# Substitutions in a minibinder against an archaeal AbiEii toxin

Our target is the archaeal nucleotidyl transferase AbiEii toxin, from a type IV toxin-antitoxin system.

Target sequence: MIPQIVENKIVFNKERNALDNFVISFTEILDSLKIDYVIVSGYVAIIFGRSRATEDIDVLIEPISKEKFSKLYSTLIARNYWIINATTEKDAFEILEDKLSIRIADNKKVIPNLEVKFVKDEIDRYSLDKKIRVEIGDKTLFISPLEMQIAYKLYLSGEKDIEDAYFLFSLFKNSLNKEELKTIIKTLKVEDPAKKYLRELYGN

Starting binder: SLKEIPFNDLKIKDRVRAFNELFEIPKKEIKELVKKLGLGEEKYKELMEEVVNTQLAQPGKSFEEHLEDLREFLKEVEKKF

The two are predicted to dock like this:
Amino acid sequence: MIPQIVENKIVFNKERNALDNFVISFTEILDSLKIDYVIVSGYVAIIFGRSRATEDIDVLIEPISKEKFSKLYSTLIARNYWIINATTEKDAFEILEDKLSIRIADNKKVIPNLEVKFVKDEIDRYSLDKKIRVEIGDKTLFISPLEMQIAYKLYLSGEKDIEDAYFLFSLFKNSLNKEELKTIIKTLKVEDPAKKYLRELYGN
Amino acid sequence: SLKEIPFNDLKIKDRVRAFNELFEIPKKEIKELVKKLGLGEEKYKELMEEVVNTQLAQPGKSFEEHLEDLREFLKEVEKKF
């Protein structure tokens, strides 16, 4: 089944792999604690079938209180996660407050890991506020709007980023909001790479 | 320079930034080595775990000392295969 965006939701058939289950296990903890989140960057392409590996899954969360973070931290430890780059709860919260990422993995593992940080700028805020529900069987994830991900990957301009942008555009071209995509492309000042790599958006 | 200061002597912001850079170097170099030797994804993950856990067990070393240890480790891996 070809995935489509309908009413801010994507439903498609996918056999969940180990990476998907790793991500879902973490986001279910966030849901249980009512922590608003959005997945961005590389995993957004991979979940829809982009044929490449990733070591990190980028997750943005709403800024939360020290008390709510303490509950998250305790839950992670109880469920046998660890924070690779912080040894104490205090340090982990300080890293987040400094707008840096903490890296969360299954205990003693390094890959895959969730690279988690607080929403910082207007792009992060847009992604969180406009997040899209993705339903994979009986499970749900929230991802950044594909229009933002496509445009932002062109802005990053790495080889993998451009390939991801083309992949997502091609897969969803019949259901994307093309006017919104063009607006974001202008805002990020990536019209030239968009005309080069996403030619069909501009009538070619 | 901050890259010569032991990790346990760095302030939290400097430690996180140094760790992030040190994390990315092994990812690139181990991935390239695994590809060169025809090894698979599981070996890549094993080598990353070994490198990172060894580094975390030695917080008295600096970024430069960890980088030297990484380069020696990769030479030993290459000899093995």

Every structure and binding effect we discuss comes from computation rather than measurement.

## 1. N53H/L56V

We begin on the binder's second helix, where Asn53 grazes the target's Trp82 and Lys108, and Leu56 rests against that same tryptophan. When N53H/L56V is introduced, predicted binding improves.

His53 lies against both target residues and hydrogen-bonds to the Lys108 backbone, while Val56 only brushes target Trp82 and Ile84. The histidine's contacts may outweigh the loosening at 56, though we cannot separate the substitutions. We carry both forward as our reference, the best design so far.

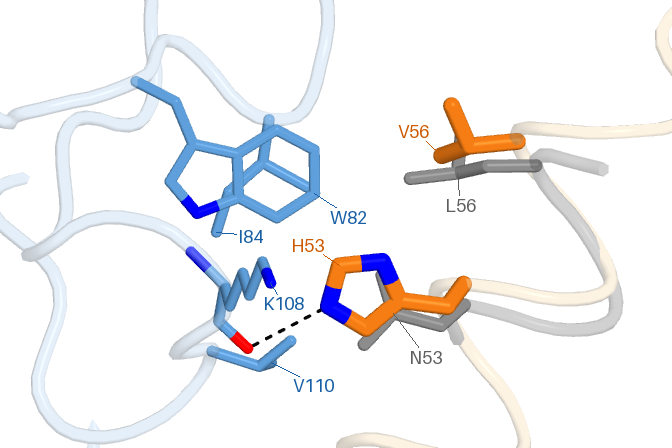
N53H/L56V, with old side chains in gray, new ones in orange, and target Trp82, Ile84, Lys108 and Val110 in blue. The close-ups each come from a single predicted structure, whose polar contacts are dashed; the description keeps to bonds found in a majority of the models.

## 2. N20E/V52F

Binder Asn20, on the first helix, hydrogen-bonds to target Arg103, and Val52, on the second, touches target Val110. By the calculation, N20E/V52F appears to compromise binding severely.

Glu20 forms a salt bridge with Arg103 but approaches the target's negative Glu115, and Phe52 still meets Val110. Charge repulsion or the ring's bulk could be responsible. We keep the reference.

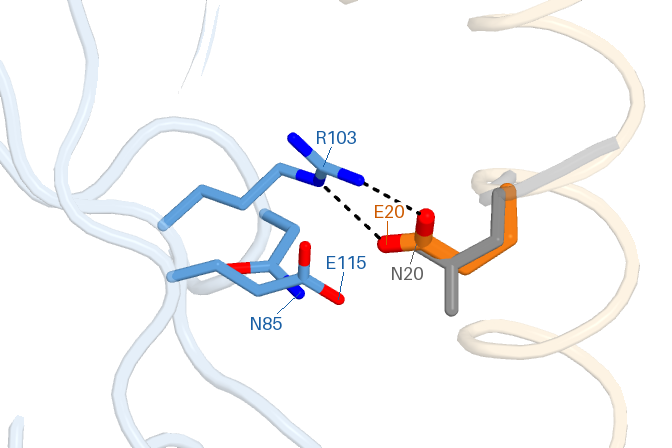
N20E beside target Asn85, Arg103 and Glu115.

## 3. F23D/H53Y

Phe23, on the binder's first helix, covers target Arg103 and Val110, while His53 holds target Trp82 and Lys108. Once F23D/H53Y is made, the modelled interaction is badly undermined.

Asp23 hardly reaches Arg103, despite the opposite charge. Tyr53 keeps Trp82 but loses Lys108, backbone hydrogen bond included. Both sites give up packing, which probably contributes to the drop.

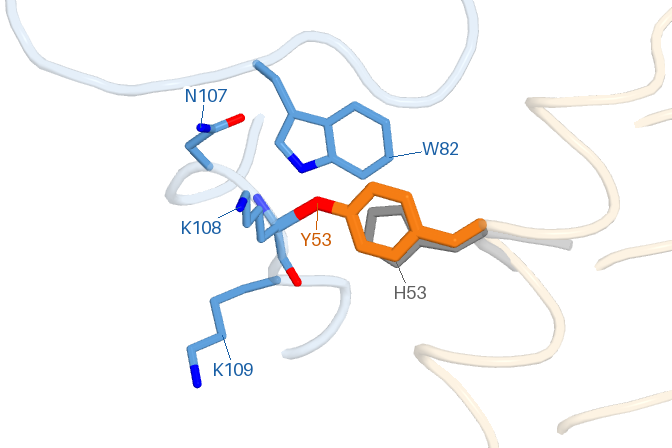
H53Y among target Trp82, Asn107, Lys108 and Lys109.

## 4. I12K/M48Y

The binder's first-helix Ile12 sits against Asp91, Glu94 and Ile95 on a target helix, and its second-helix Met48 meets target Ile111. With I12K/M48Y, binding is expected to decrease relative to the reference.

Lys12 makes salt bridges to both acids but leaves Ile95. Tyr48 contacts target Val110 and Ile111, while binder Glu49 loses its bridge to target Lys109. Exposed charges compete with water, so the new pairs may not repay what is lost.

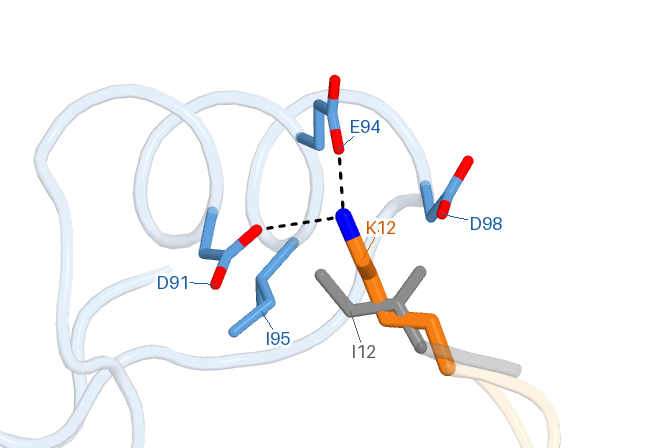
I12K facing target Asp91, Glu94, Ile95 and Asp98.

## 5. K27R/Y44E

Binder Lys27, on the first helix, lies along target Glu55 and pairs with target Asp56. From the second helix, Tyr44 hydrogen-bonds to Glu55 and touches target Ile111. When K27R/Y44E enters the reference, predicted binding declines.

Arg27 bridges both acids, but Glu44 surrenders the tyrosine's contacts and puts negative charge beside Glu55. That cost plausibly exceeds anything arginine adds.

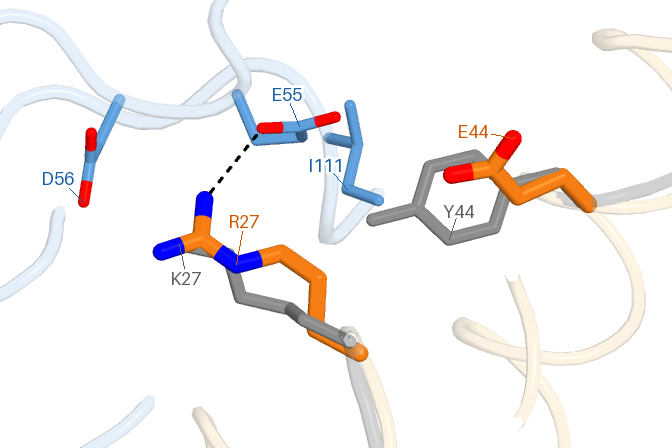
K27R/Y44E with target Glu55, Asp56 and Ile111.

## 6. R15Y/E24N

On the binder's first helix, Arg15 forms a salt bridge with target Asp91, and Glu24 sits near the like-charged target Asp56. Computationally, R15Y/E24N appears to weaken binding greatly.

The variant cannot be placed reliably on the target, so we have no new contacts to interpret. Losing the arginine's bridge is one possible cause.

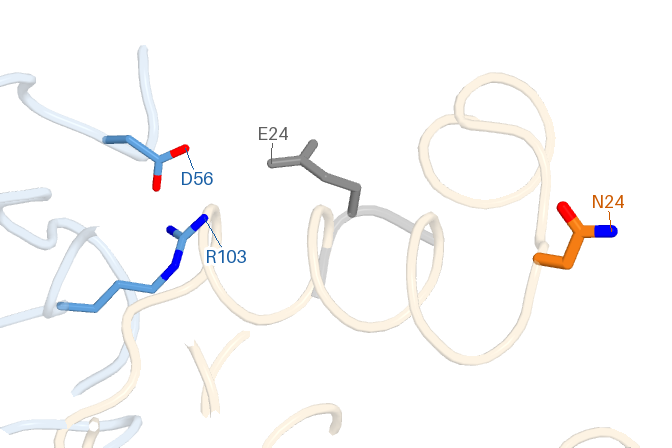
E24N near target Asp56 and Arg103, with the variant laid onto the reference pose.

## 7. N20H/V52P

We return to binder Asn20 and Val52, the partners of target Arg103 and Val110. Once N20H/V52P is made, the predicted interaction is sharply weakened.

No trustworthy arrangement of the complex emerges. Proline lacks the backbone hydrogen that a helix relies on, so it may distort the second helix, but we cannot rule out the histidine.

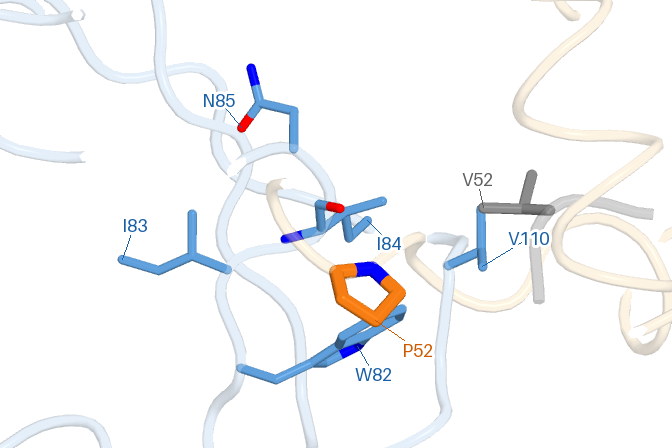
V52P superimposed on the reference pose, with target Trp82, Ile83, Ile84, Asn85 and Val110.

## 8. I12V/K31L

Binder Ile12 contacts target Asp91, Glu94 and Ile95. Farther along the first helix, Lys31 pairs with target Glu55, close to the target's positive Lys160. For I12V/K31L, we expect binding to fall below that of the reference.

The smaller Val12 retains only Glu94, and Leu31 finds no lasting partner. Relief from Lys160 apparently fails to make up for the lost packing and salt bridge.

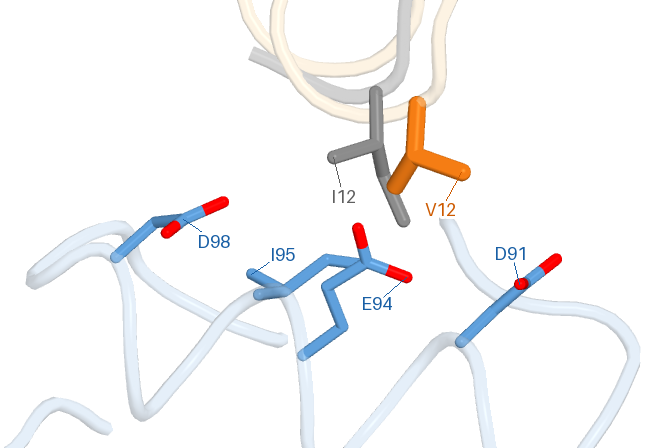
I12V alongside target Asp91, Glu94, Ile95 and Asp98.

## 9. I12F/H53D

Now binder Ile12, against that same target helix, changes together with His53, the partner of target Trp82 and Lys108. When I12F/H53D is introduced, computed binding declines steeply.

Phe12 keeps the isoleucine's partners, whereas Asp53 merely skims Trp82 and releases Lys108. Binder Asn20 also loses its hydrogen bond to target Arg103. The contacts point toward position 53, although the larger ring at 12 could shift the fit.

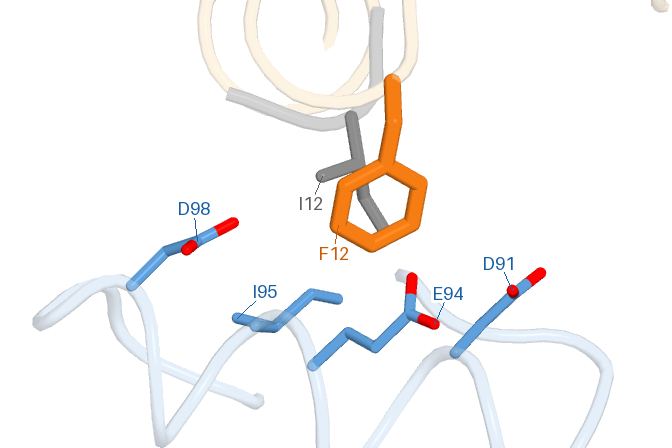
I12F with target Asp91, Glu94, Ile95 and Asp98.

## 10. F19N/F23Y

Consider the neighbouring rings on the binder's first helix: Phe19 lies on target Ile84 and Asn85, and Phe23 on target Arg103 and Val110. In the prediction, F19N/F23Y appears to compromise binding.

Tyr23 preserves its packing and adds a hydrogen bond to target Asn113. Asn19, however, only grazes Asn85, and binder Asn20 loses its bond to Arg103. The missing hydrophobic surface at 19 probably matters more than the added bond.

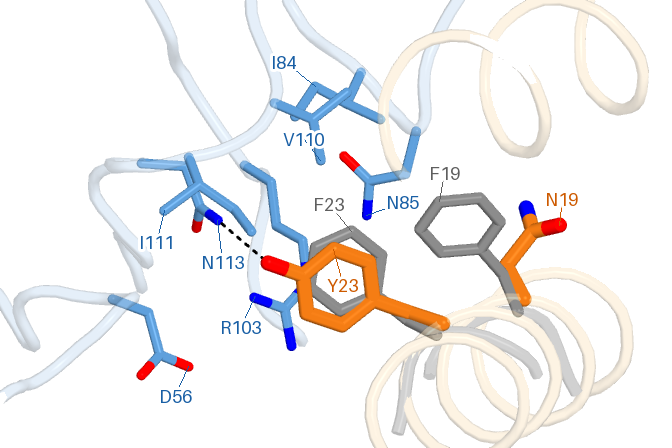
F19N/F23Y amid target residues including Ile84, Asn85, Arg103, Val110 and Asn113.

## 11. Y44I/K45W

Binder Tyr44 spans target Glu55 and Ile111, and its neighbour Lys45 also touches that isoleucine. Once Y44I/K45W is made, the modelled interaction is strongly undermined.

Ile44 makes no persistent contact. Trp45 reaches both target residues but does not replace the tyrosine's hydrogen bond. On the first helix, binder Phe23 comes away from target Arg103, suggesting that the disturbance spreads.

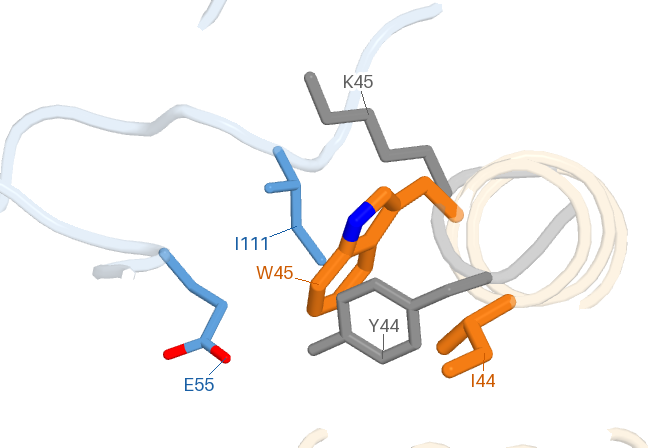
Y44I/K45W next to target Glu55 and Ile111.

## 12. F19K/K27A

Binder Phe19 covers target Ile84 and Asn85, while Lys27 engages the target's acidic Glu55 and Asp56. With F19K/K27A, binding is expected to drop far below the reference.

Neither new residue holds on to the target. Lysine is probably a poor match for Ile84, and alanine has neither the reach nor the charge for the acids.

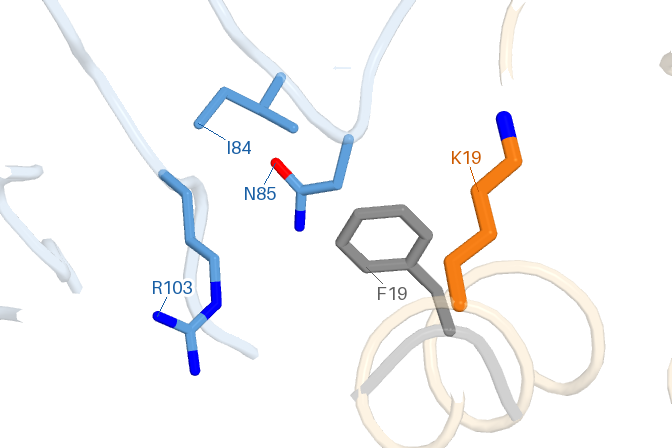
F19K with target Ile84, Asn85 and Arg103.

## 13. K13M/F19D

On the binder's first helix, Lys13 leans on target Leu100, and Phe19 on target Ile84 and Asn85. When we introduce K13M/F19D, predicted binding falls sharply.

Met13 has no stable partner, and Asp19 trades the ring's packing for a salt bridge with target Arg103. Binder Ile12 also slips from its usual partners to target Asp98. The helix may be settling differently without its aromatic anchor.

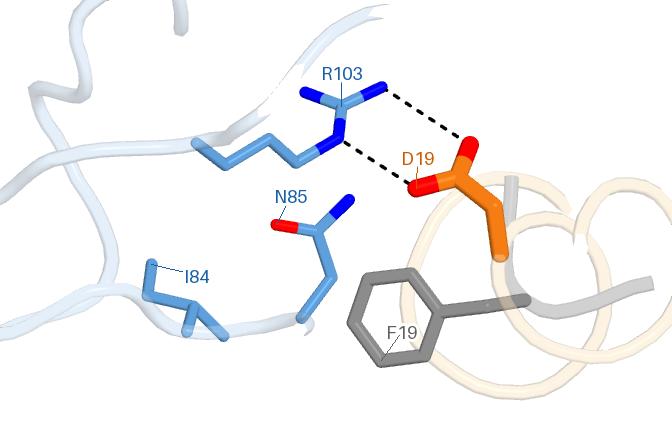
F19D beside target Ile84, Asn85 and Arg103.

## 14. Y44W/M48S

Binder Tyr44 and Met48 both contact target Ile111, and the tyrosine hydrogen-bonds to target Glu55. As modelled, Y44W/M48S appears to damage binding heavily.

Trp44 touches Glu55 without that bond, Ser48 scarcely reaches Ile111, and binder Lys31 loses its bridge to Glu55. Uncovering the isoleucine while losing those polar links is a likely explanation.

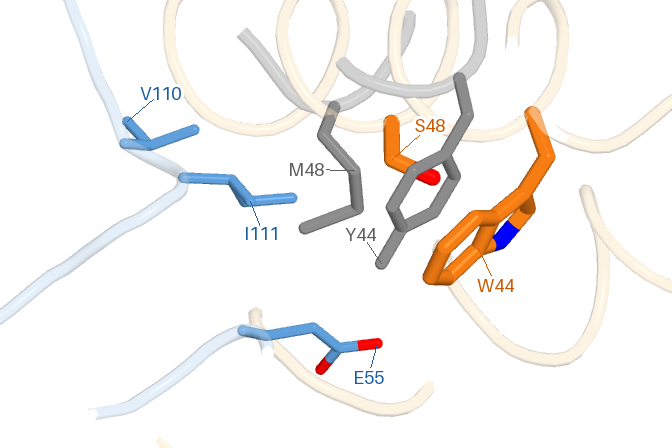
Y44W/M48S facing target Glu55, Val110 and Ile111.

## 15. F19K/E24L

Here binder Phe19, over target Ile84 and Asn85, changes along with Glu24, near the target's negative Asp56. Once F19K/E24L is made, the computed interaction is much weaker.

Leu24 removes the like-charge pairing but only brushes target Arg103. Lys19 again finds no steady partner, and binder Asn20 loses its hydrogen bond. Any electrostatic relief seems too small to offset losing the ring.

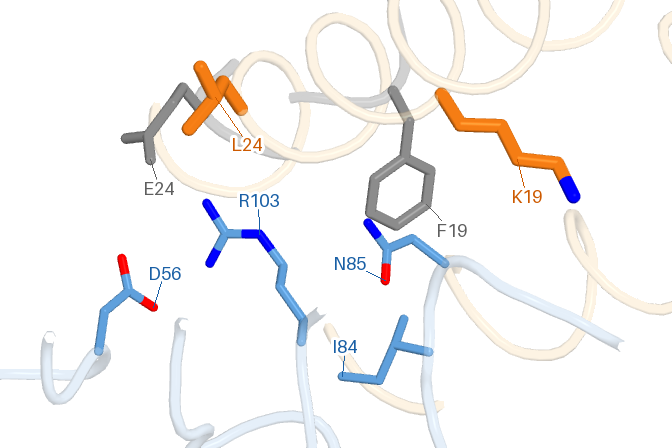
F19K/E24L among target Asp56, Ile84, Asn85 and Arg103.

## 16. N20D/G60E

Binder Asn20 hydrogen-bonds to target Arg103, while Gly60 sits in a binder loop without sustained target contact. With N20D/G60E, binding is expected to increase relative to the reference.

Asp20 forms a salt bridge with Arg103, despite the nearby target Glu115, and Glu60 stays unengaged. The bridge is a tempting explanation, but Glu20 has the same partners in a variant that fares far worse. Aspartate's shorter reach may fit better, or the accompanying substitutions may make the difference. We keep both changes.

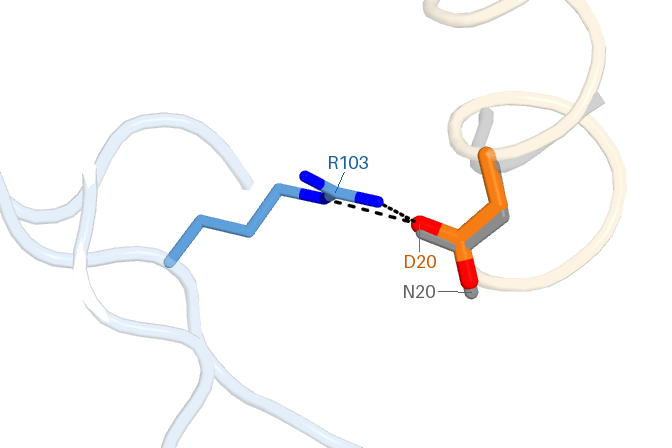
N20D with target Arg103.

## What this target asks of a binder

Our best design overall carries N20D/N53H/L56V/G60E. It is predicted to bind better than the start, with a confidently modelled interface.

Final sequence: SLKEIPFNDLKIKDRVRAFDELFEIPKKEIKELVKKLGLGEEKYKELMEEVVHTQVAQPEKSFEEHLEDLREFLKEVEKKF

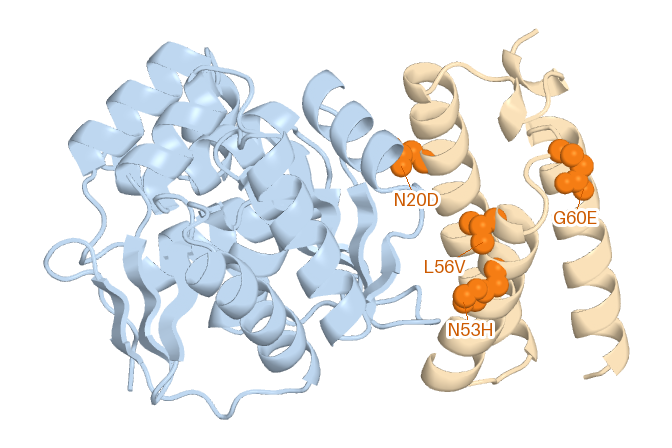
The final complex, with the target pale blue, the binder pale orange, and the N20D/N53H/L56V/G60E side chains as orange spheres.

Because the substitutions come in pairs, preferences at single positions remain inferences. On the binder's first helix, the predictions favor hydrophobic packing: Ile12 against the target helix at Ile95, Phe19 over target Ile84, and an aromatic ring at 23 over target Arg103 and Val110. Around these they favor complementary charges, with Asp20 facing target Arg103, and Arg15, Lys27 and Lys31 facing target Asp91, Asp56 and Glu55, respectively.

On the second helix, they favor Tyr44 bonding to target Glu55, Met48 covering target Ile111, a compact Val52 against target Val110, and His53 reaching both target Trp82 and the Lys108 backbone.

They disfavor polar or charged replacements for Phe19, acid at 23, 44 or 53, and proline or a bulky ring at 52. Above all, the predictions favor adding a salt bridge or hydrogen bond only where the main hydrophobic contacts survive.